The binder covers a surface of strands and loops, rich in aromatic side chains, and a neighboring helical patch on a bacterial restriction endonuclease. It is an 80-residue minibinder with two helices joined by a loop.

Target: MSKTLITDEDIESIFRHLSGYKGYPSGYKPKSISQQTKILRQLFPDIDFANKNIANQQLPKNAEGWFAIPRWQTIDETYGGAIQKVLDLIKQTQSGKFHNYLKGQLDLEHLRQNAKTAKMFQRLEVQQKDHDILVVAAQFGLRHRGRSVRQARKVMNSKEFGLGAFAVGIMILTHPERLQHFDDLWIDCAGDEFAPHANGDFSAVPCFQFCCDRIEFSARWIDDDMDVYGSVSAFLPR

Starting binder: SLEEKLEKTKAQIAKAEQFIKITKRWMERLKEDMFAPDDPGAPEEYEYLKELLPLLQRILDVAKEKEKVYEEKIAEEKAQ

Folding the sequences together gives this model.
């Protein structure tokens, strides 16, 4: 029999930083590429530099800022392996306050990058070919708040694409304040496709959420809509 | 002012309702057959949420009583 895990202090923690009901309650704002790459080089010592001049371009409409996103191939030989390394770093930087509900489900039969997302990253990689770290215009969920992933994908035009768990996990590593409290907007990884049973039914996506005083890596069906989730997306520069 | 207290109370009600909705939906997802089958975290988190839910409901009930009191006092001031 387990003891009660909830305390009055847990309740107070849930409500402590309740802020405005618009935007991002915990005060997340995009950092500069310099700040982000400094963090990334502490986490991945052998990674090279980003082309910071890309962030001087006009920010695409609906993007929140420029984000430094390593090419996942520089992190691991498999997409799932790269995600796992990012999740391990989230756990480390959160002092162990992290849980992965998709353990054993990150292989290609369960999880893959969405085809549009993979194509858009290939295009960015050609444009930024001499750099391990891509500079990517993105928004961290608010634009698609309350949309199911299927609805969010329909709204995205040819210049917008969903971000998957690798890119979103990197953005959490450089912006931990984005997901610190229960009332922060929870995050759909719209750039991935997830098959919970490895049976070819890729009708789910990974998600990040904050619950029980920890970051949690979980999954949702693409037709689930709820006003406390938002899909993350990126934008081509022009 | 009573109007400012009422607006703060309405925001607290909306937040508590949001937390209850999230808590219930997450408890449902923890029972769905889509996660690693032997993960001991799911039963532990389910029990945490099961204990949290009545506390959130109690917070909501208190906030709704405060809302009612502030609305009555504002109505009394306007009727004078």
């Amino acid at each position: 029999m387990s003891k009660t895990l909830i305390t009055d202090e847990d309740i107070e923690s849930i409500f402590r930083h309740l802020s405005g009901y618009k935007g991002y309650p915990s005060g997340y704002k995009p950092k500069s590429i310099s700040q982000q790459t400094k963090i990334l080089r502490q986490l991945f010592p052998d990674i090279d530099f980003a082309n910071k001049n890309i962030a001087n371009q006009q920010l695409p409409k609906n993007a929140e800022g420029w984000f430094a996103i390593p090419r996942w191939q520089t992190i691991d030989e498999t997409y799932g392996g790269a995600i796992q390394k990012v999740l391990d770093l989230i756990k480390q930087t959160q002092s162990g306050k992290f849980h992965n509900y998709l353990k054993g489900q990150l292989d290609l039969e369960h999880l893959r990058q969405n085809a549009k997302t993979a194509k858009m990253f290939q295009r960015l990689e050609v444009q930024q070919k001499d750099h391990d770290i891509l500079v990517v215009a993105a928004q961290f969920g608010l634009r698609h708040r309350g949309r199911s992933v299927r609805q969010a994908r329909k709204v995205m035009n040819s210049k917008e694409f969903g971000l998957g768990a690798f890119a979103v996990g990197i953005m959490i590593l450089t912006h931990p304040e984005r997901l610190q409290h229960f009332d922060d907007l929870w995050i759909d990884c719209a750039g991935d496709e997830f098959a919970p049973h490895a049976n070819g039914d890729f009708s789910a996506v990974p998600c990040f959420q904050f619950c029980c005083d920890r970051i949690e890596f979980s999954a949702r069906w693409i037709d689930d809509d709820m006003d406390v989730y938002g899909s993350v997306s990126a934008f081509l520069p022009r | 002012s009573l109007e400012e207290k009422l607006e703060k109370t309405k925001a607290q009600i909306a937040k508590a309702e949001q937390f209850i909705k999230i808590t219930k939906r997450w408890m449902e997802r923890l029972k769905e057959d889509m996660f690693a089958p032997d993960d001991p975290g799911a039963p532990e988190e389910y029990e945490y949420l099961k204990e949290l839910l009545p506390l959130l409901q109690r917070i909501l009930d208190v906030a709704k009583e405060k809302e009612k009191v502030y609305e009555e006092k504002i109505a009394e001031e306007k009727a004078q």

All structures and outcomes here are computed, and none is measured in a lab. Each candidate mutates the parent, the best design so far. Residues belong to the binder unless marked as the target's.

What happens with K21I and D39M? K21 forms a salt bridge with target D227, and D39 hydrogen-bonds to target H99. Computed binding drops sharply, with no reliable placement of the binder. Losing both polar links may be responsible.

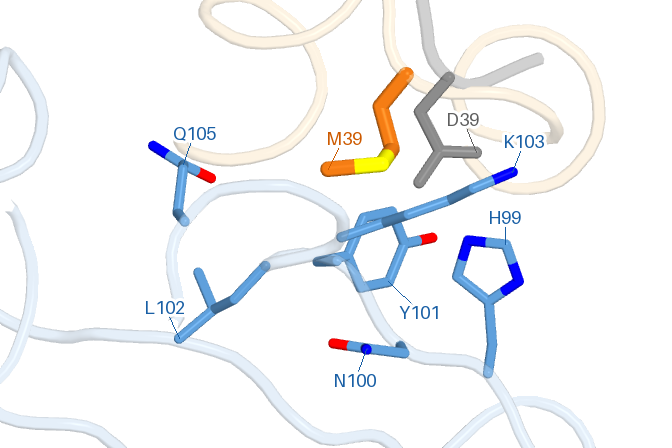
D39M on the parent's pose near target H99 and Y101, with the old side chain gray, the new one orange and target residues blue. These views use one predicted model apiece and draw its polar contacts as dashes; only those that persist from model to model count as bonds in the text.

How do K15N, F19R, E32Q and F35V fare? K15 and F19 meet target F15 and D183, E32 hydrogen-bonds to target W221, and F35 lies against target Y101, L102, S218 and A219. Computed binding holds about level, and the parent stays. N15 and R19 both bond to target D183, perhaps offsetting Q32's lost hydrogen bond and V35's reduced packing.

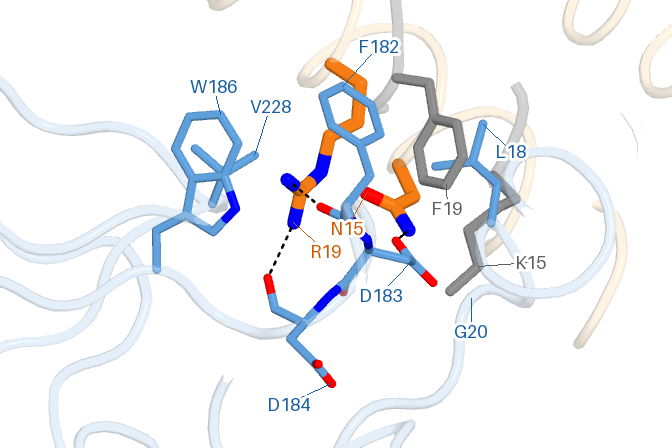
F19R and K15N near target F182, D183 and D184.

What about R29K, F35R, E44N and Y48A? R29 hydrogen-bonds to target Q209, S218, Y229 and the A219 backbone. F35 rests on target Y101, Y48 on target C212, and E44 has no steady partner. The set is predicted to impair binding severely, leaving the pose uncertain. Lysine probably cannot reproduce arginine's spread of hydrogen bonds, though any of the mutations could contribute.

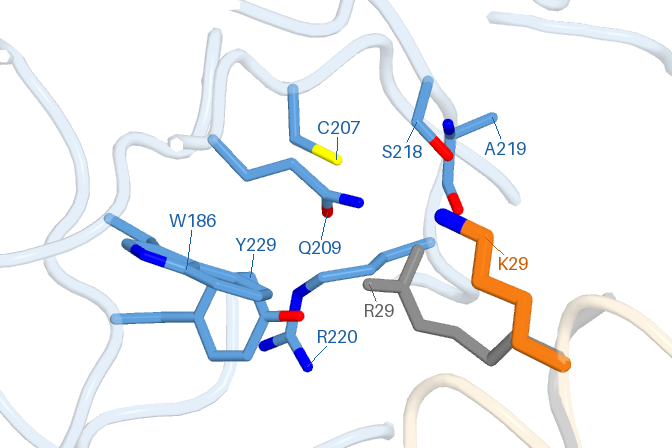
R29K on the parent's pose near target Q209, S218 and Y229.

Do A11I, E32I, E45Y and Y48S change the picture? A11 has no stable contact, E32 bonds to target W221, E45 links target Y101 and R214, and Y48 touches target C212. Computed binding falls steeply, and no dependable pose emerges. Removing the acid beside target R214 is one plausible cause.

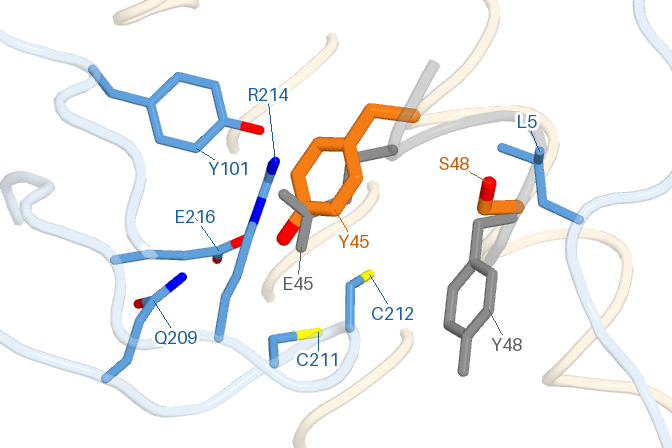
E45Y and Y48S on the parent's pose near target Y101, C212 and R214.

What follows from R25A and G41A? R25 pairs with target D224 and touches target M226, while G41's backbone bonds to target Y101. Computed binding goes up, and this candidate becomes the parent. A25 retains the target M226 contact, and A41 keeps its bond while adding packing against target H99 and Y101. Its methyl group may fill a small gap and steady the second helix.

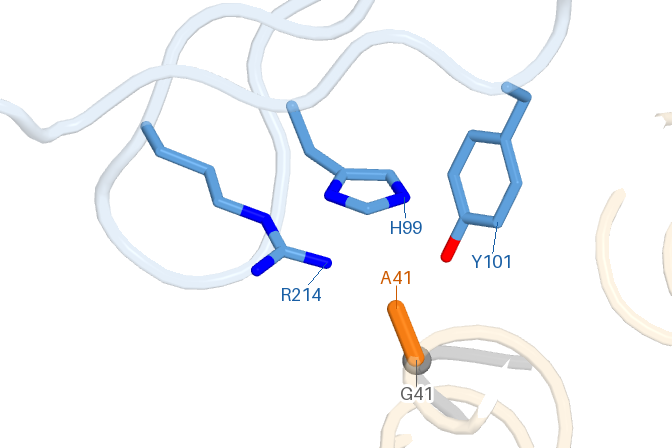
G41A near target H99 and Y101.

Where do D39L, A41M, L52G and L55S lead? D39 bonds to target H99, A41 sits against target H99 and Y101, L55 touches target I6, and L52 has no lasting contact. They are predicted to impair binding greatly, with no trustworthy pose. Methionine may crowd position 41, and glycine may loosen the helix.

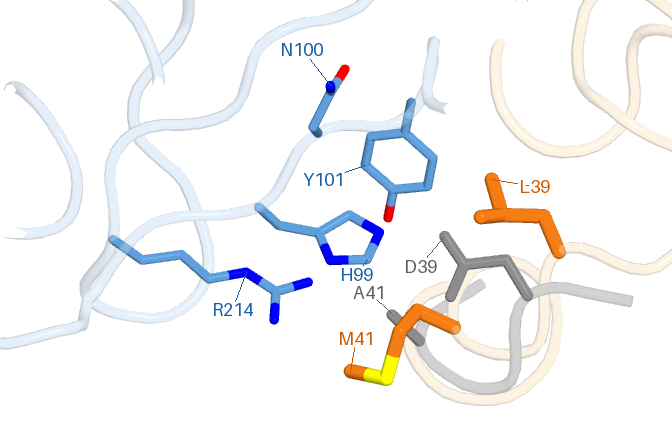
D39L and A41M near target H99 and Y101.

How does the interface take A14K, K15Q, W26N and F35M? A14 grazes target Y21, K15 touches target F15 and Y21, and F35 covers target Y101 and L102. W26 nestles among target Y101, W186, Q209, C211 and S218. Computed binding goes down. Q15 gains hydrogen bonds, but N26 reaches only target W186 and Q209, and M35 only target Y101. Lost aromatic packing likely outweighs the gains.

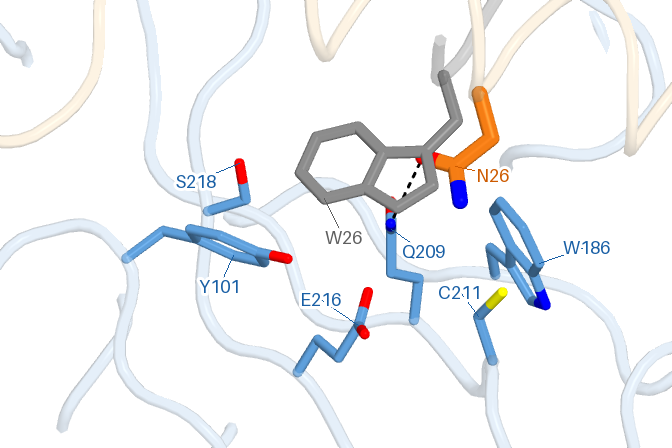
W26N near target Y101, W186 and Q209.

What do A14M, F35D, A36Y and A42Y do? A14 and A42 brush target Y21 and Y101 respectively, F35 packs against target Y101 and L102, and A36 contacts target Y101, K103 and Q105. Computed binding plunges, and the binder has no clear placement. Burying an acid at 35 could be costly, as could fitting in two tyrosines.

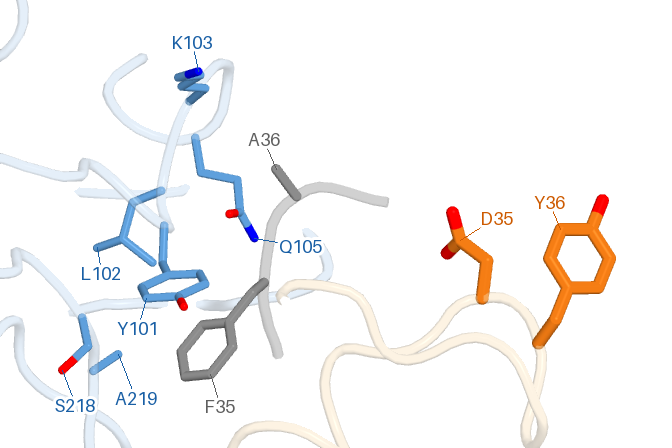
F35D and A36Y on the parent's pose near target Y101, L102 and Q105.

What comes of M34P and V69D? M34 lies across target P196, A219, R220 and W221, its backbone bonding to target Q105. V69 has no regular partner. The pair is predicted to impair binding heavily. P34 keeps only target W221, and F35 picks up new neighbors, suggesting a rearranged loop. D69 remains off the interface but might disturb the fold.

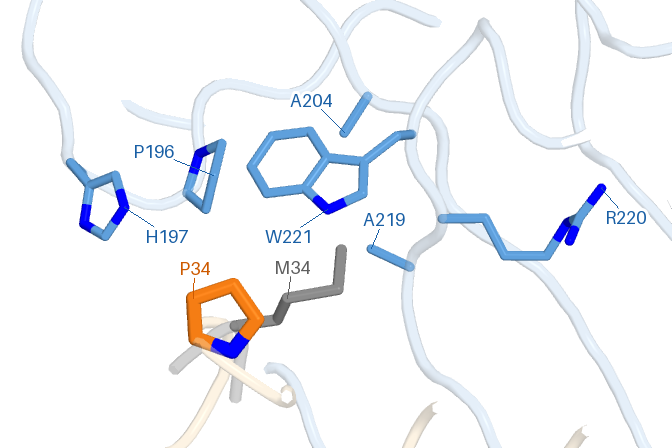
M34P near target P196, R220 and W221.

How about D33G, A36P, E45D and A63L? D33 contacts target H197, A36 meets target Y101, K103 and Q105, E45 links target Y101 and R214, and A63 has no steady contact. This combination is predicted to improve binding and becomes the parent. G33 only skims target H197, P36 rests on target Q105, D45 preserves the glutamate's links, and L63 reaches target I11. W26 also gains a hydrogen bond to target E216. Added hydrophobic contact and a better-shaped loop may help, but no mutation can be credited alone.

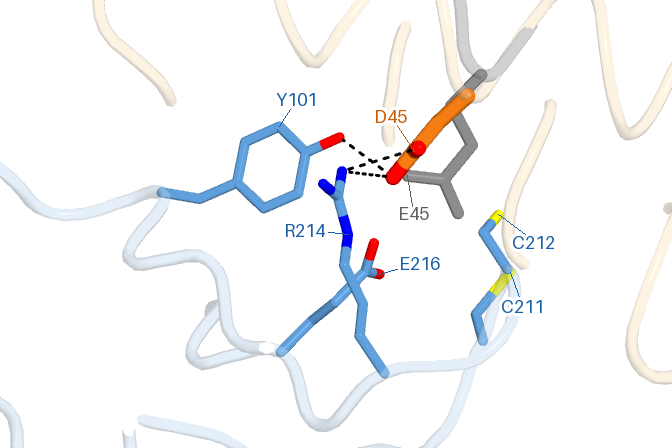
E45D near target Y101, R214 and E216.

What is the effect of W26H, M34L, F35M and A41D? W26, F35 and A41 all touch target Y101, while M34 spans target P196 and W221. Computed binding goes far down. H26 and D41 lose target Y101, M35 packs less widely, and L34 retains its packing but loses the target Q105 bond. D41's new salt bridge to target K103 apparently cannot compensate.

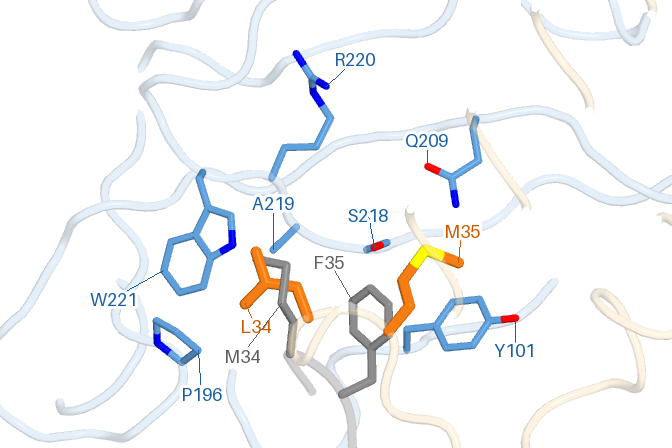
M34L and F35M near target Y101, P196 and W221.

How do R29S and R58A compare with the parent? R29 holds its hydrogen-bond network around target S218, and R58 bonds to the target T4 backbone and touches target I6. They are predicted to impair binding. S29 makes no steady contact, and A58 only grazes the target's N-terminus. Both seem too short to replace arginine.

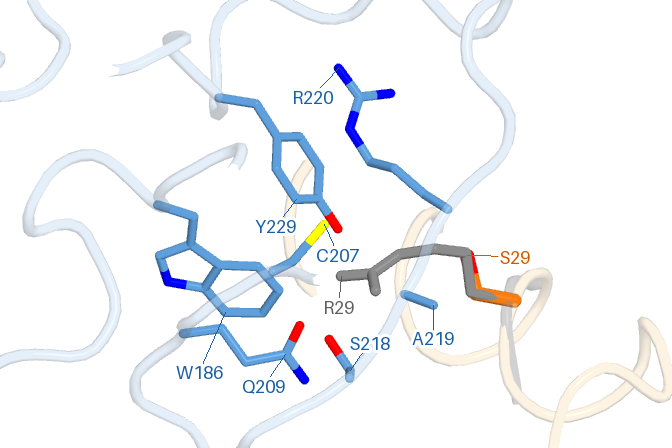
R29S near target Q209, S218 and Y229.

What results from W26N and A42Q? W26 occupies its pocket beside target W186, and A42 brushes target Y101. Computed binding declines steeply. N26 retains only target W186 and C211, while Q42 makes just glancing contacts. An underfilled pocket is the likelier explanation.

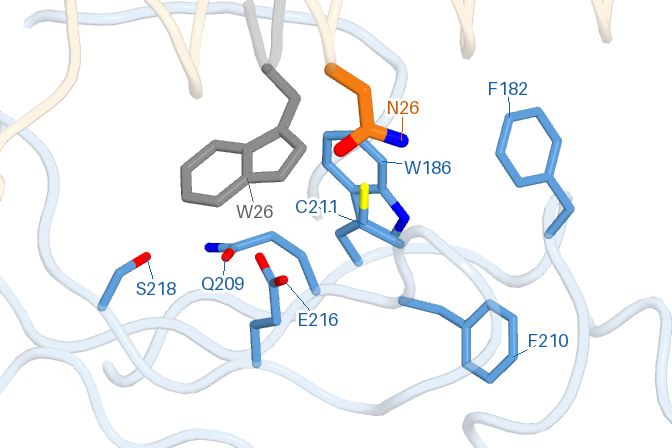
W26N near target W186, Q209 and C211.

And R29Y, E32I, G33Y and D45V? R29 bonds around target S218, E32 to target W221 and D45 to target Y101 and R214, while G33 skims target H197. These are predicted to impair binding drastically, leaving no credible pose. Stripping three charged side chains probably removes too many polar links.

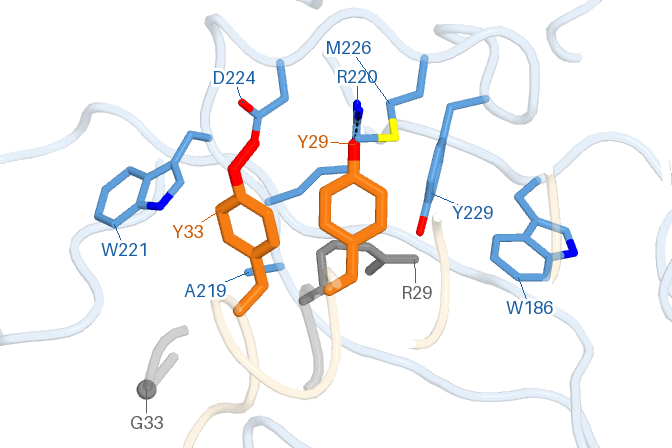
R29Y and G33Y near target R220, W221 and Y229.

What do Q18N, A25P, M34V and A42I bring? Q18 and A42 touch the target lightly, A25 meets target M226, and M34 spans target P196 and W221. Computed binding falls a long way. None of the new residues holds a steady contact. Proline may disrupt the first helix, and valine lacks methionine's reach.

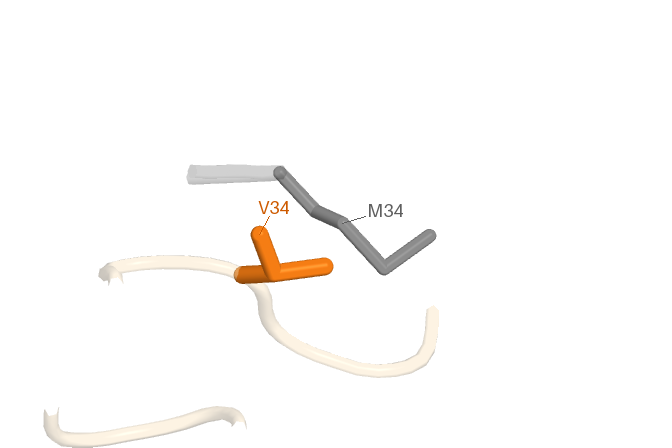
M34V with the parent laid onto the new pose, and no target residue near enough to draw.

How do G33M, A42S, V62A and K66R perform? G33 grazes target H197, A42 target Y101, and V62 target I6 and I11. K66 pairs with target D8. Computed binding goes down markedly. The mutated positions keep similar contacts, including R66's salt bridge, so they explain little. P36 and A41 each lose a contact, hinting that the loop shifts.

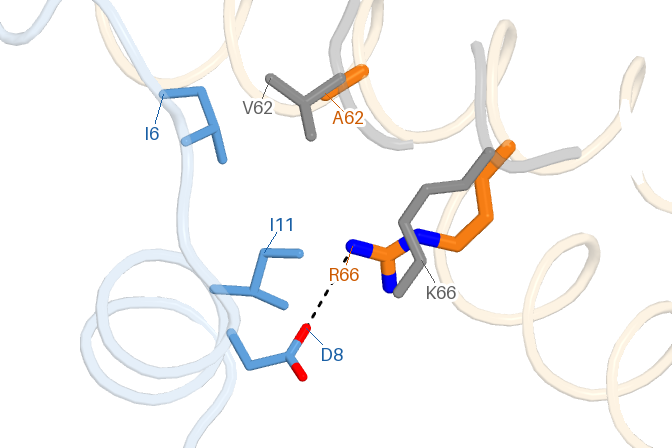
K66R and V62A near target I6, D8 and I11.

What happens with W26N and P54A? W26 fills its pocket and bonds to target E216, whereas P54 has no steady partner. The pair is predicted to impair binding substantially. N26 merely brushes target W186, Q209 and Y229, and A54 stays off the interface. Every candidate carrying W26N loses ground, which points to the missing tryptophan.

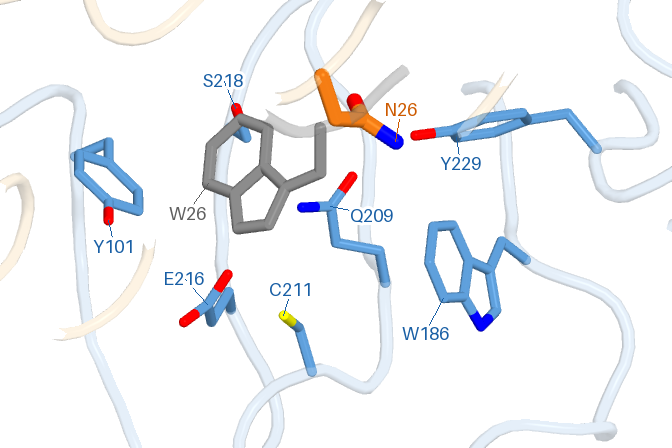
W26N near target Y101, W186 and E216.

The best design carries R25A, D33G, A36P, G41A, E45D and A63L. Its computed binding is far above the start's, and its interface is modelled with confidence.

Final binder: SLEEKLEKTKAQIAKAEQFIKITKAWMERLKEGMFPPDDPAAPEDYEYLKELLPLLQRILDVLKEKEKVYEEKIAEEKAQ

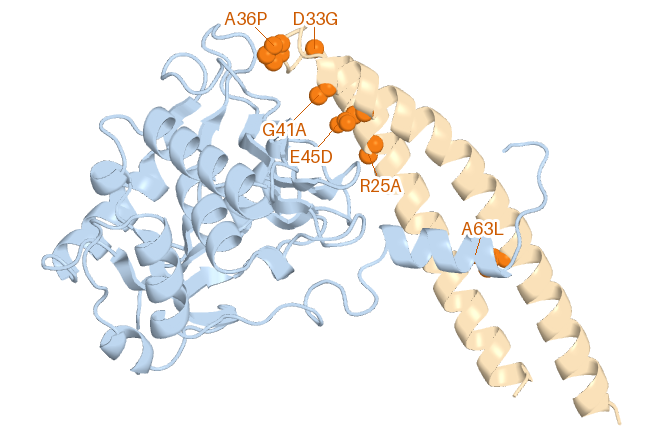
The final complex, with the target pale blue, the binder pale orange and side chains that differ from the start as orange spheres.

The predictions favor a large aromatic, tryptophan, at 26 among target Y101, W186 and C211, and arginine at 29 to bond with target Q209, S218 and Y229. In the loop they favor methionine at 34 across target P196 and W221. Phenylalanine at 35 covers target Y101 and L102, although valine is tolerated in one combination.

Around target H99, Y101 and R214, the favored arrangement is aspartate at 39, a small alanine at 41 and an acid at 45. Leucine at 63 extends hydrophobic packing to target I11. Position 19 appears more flexible, meeting target F182 and D183 with either phenylalanine or arginine.

The predictions argue against shrinking 26, replacing R29 or M34, placing charge at 35, enlarging 41 beyond alanine, or putting proline at 25. Because the mutations come in groups, each of these preferences remains an inference.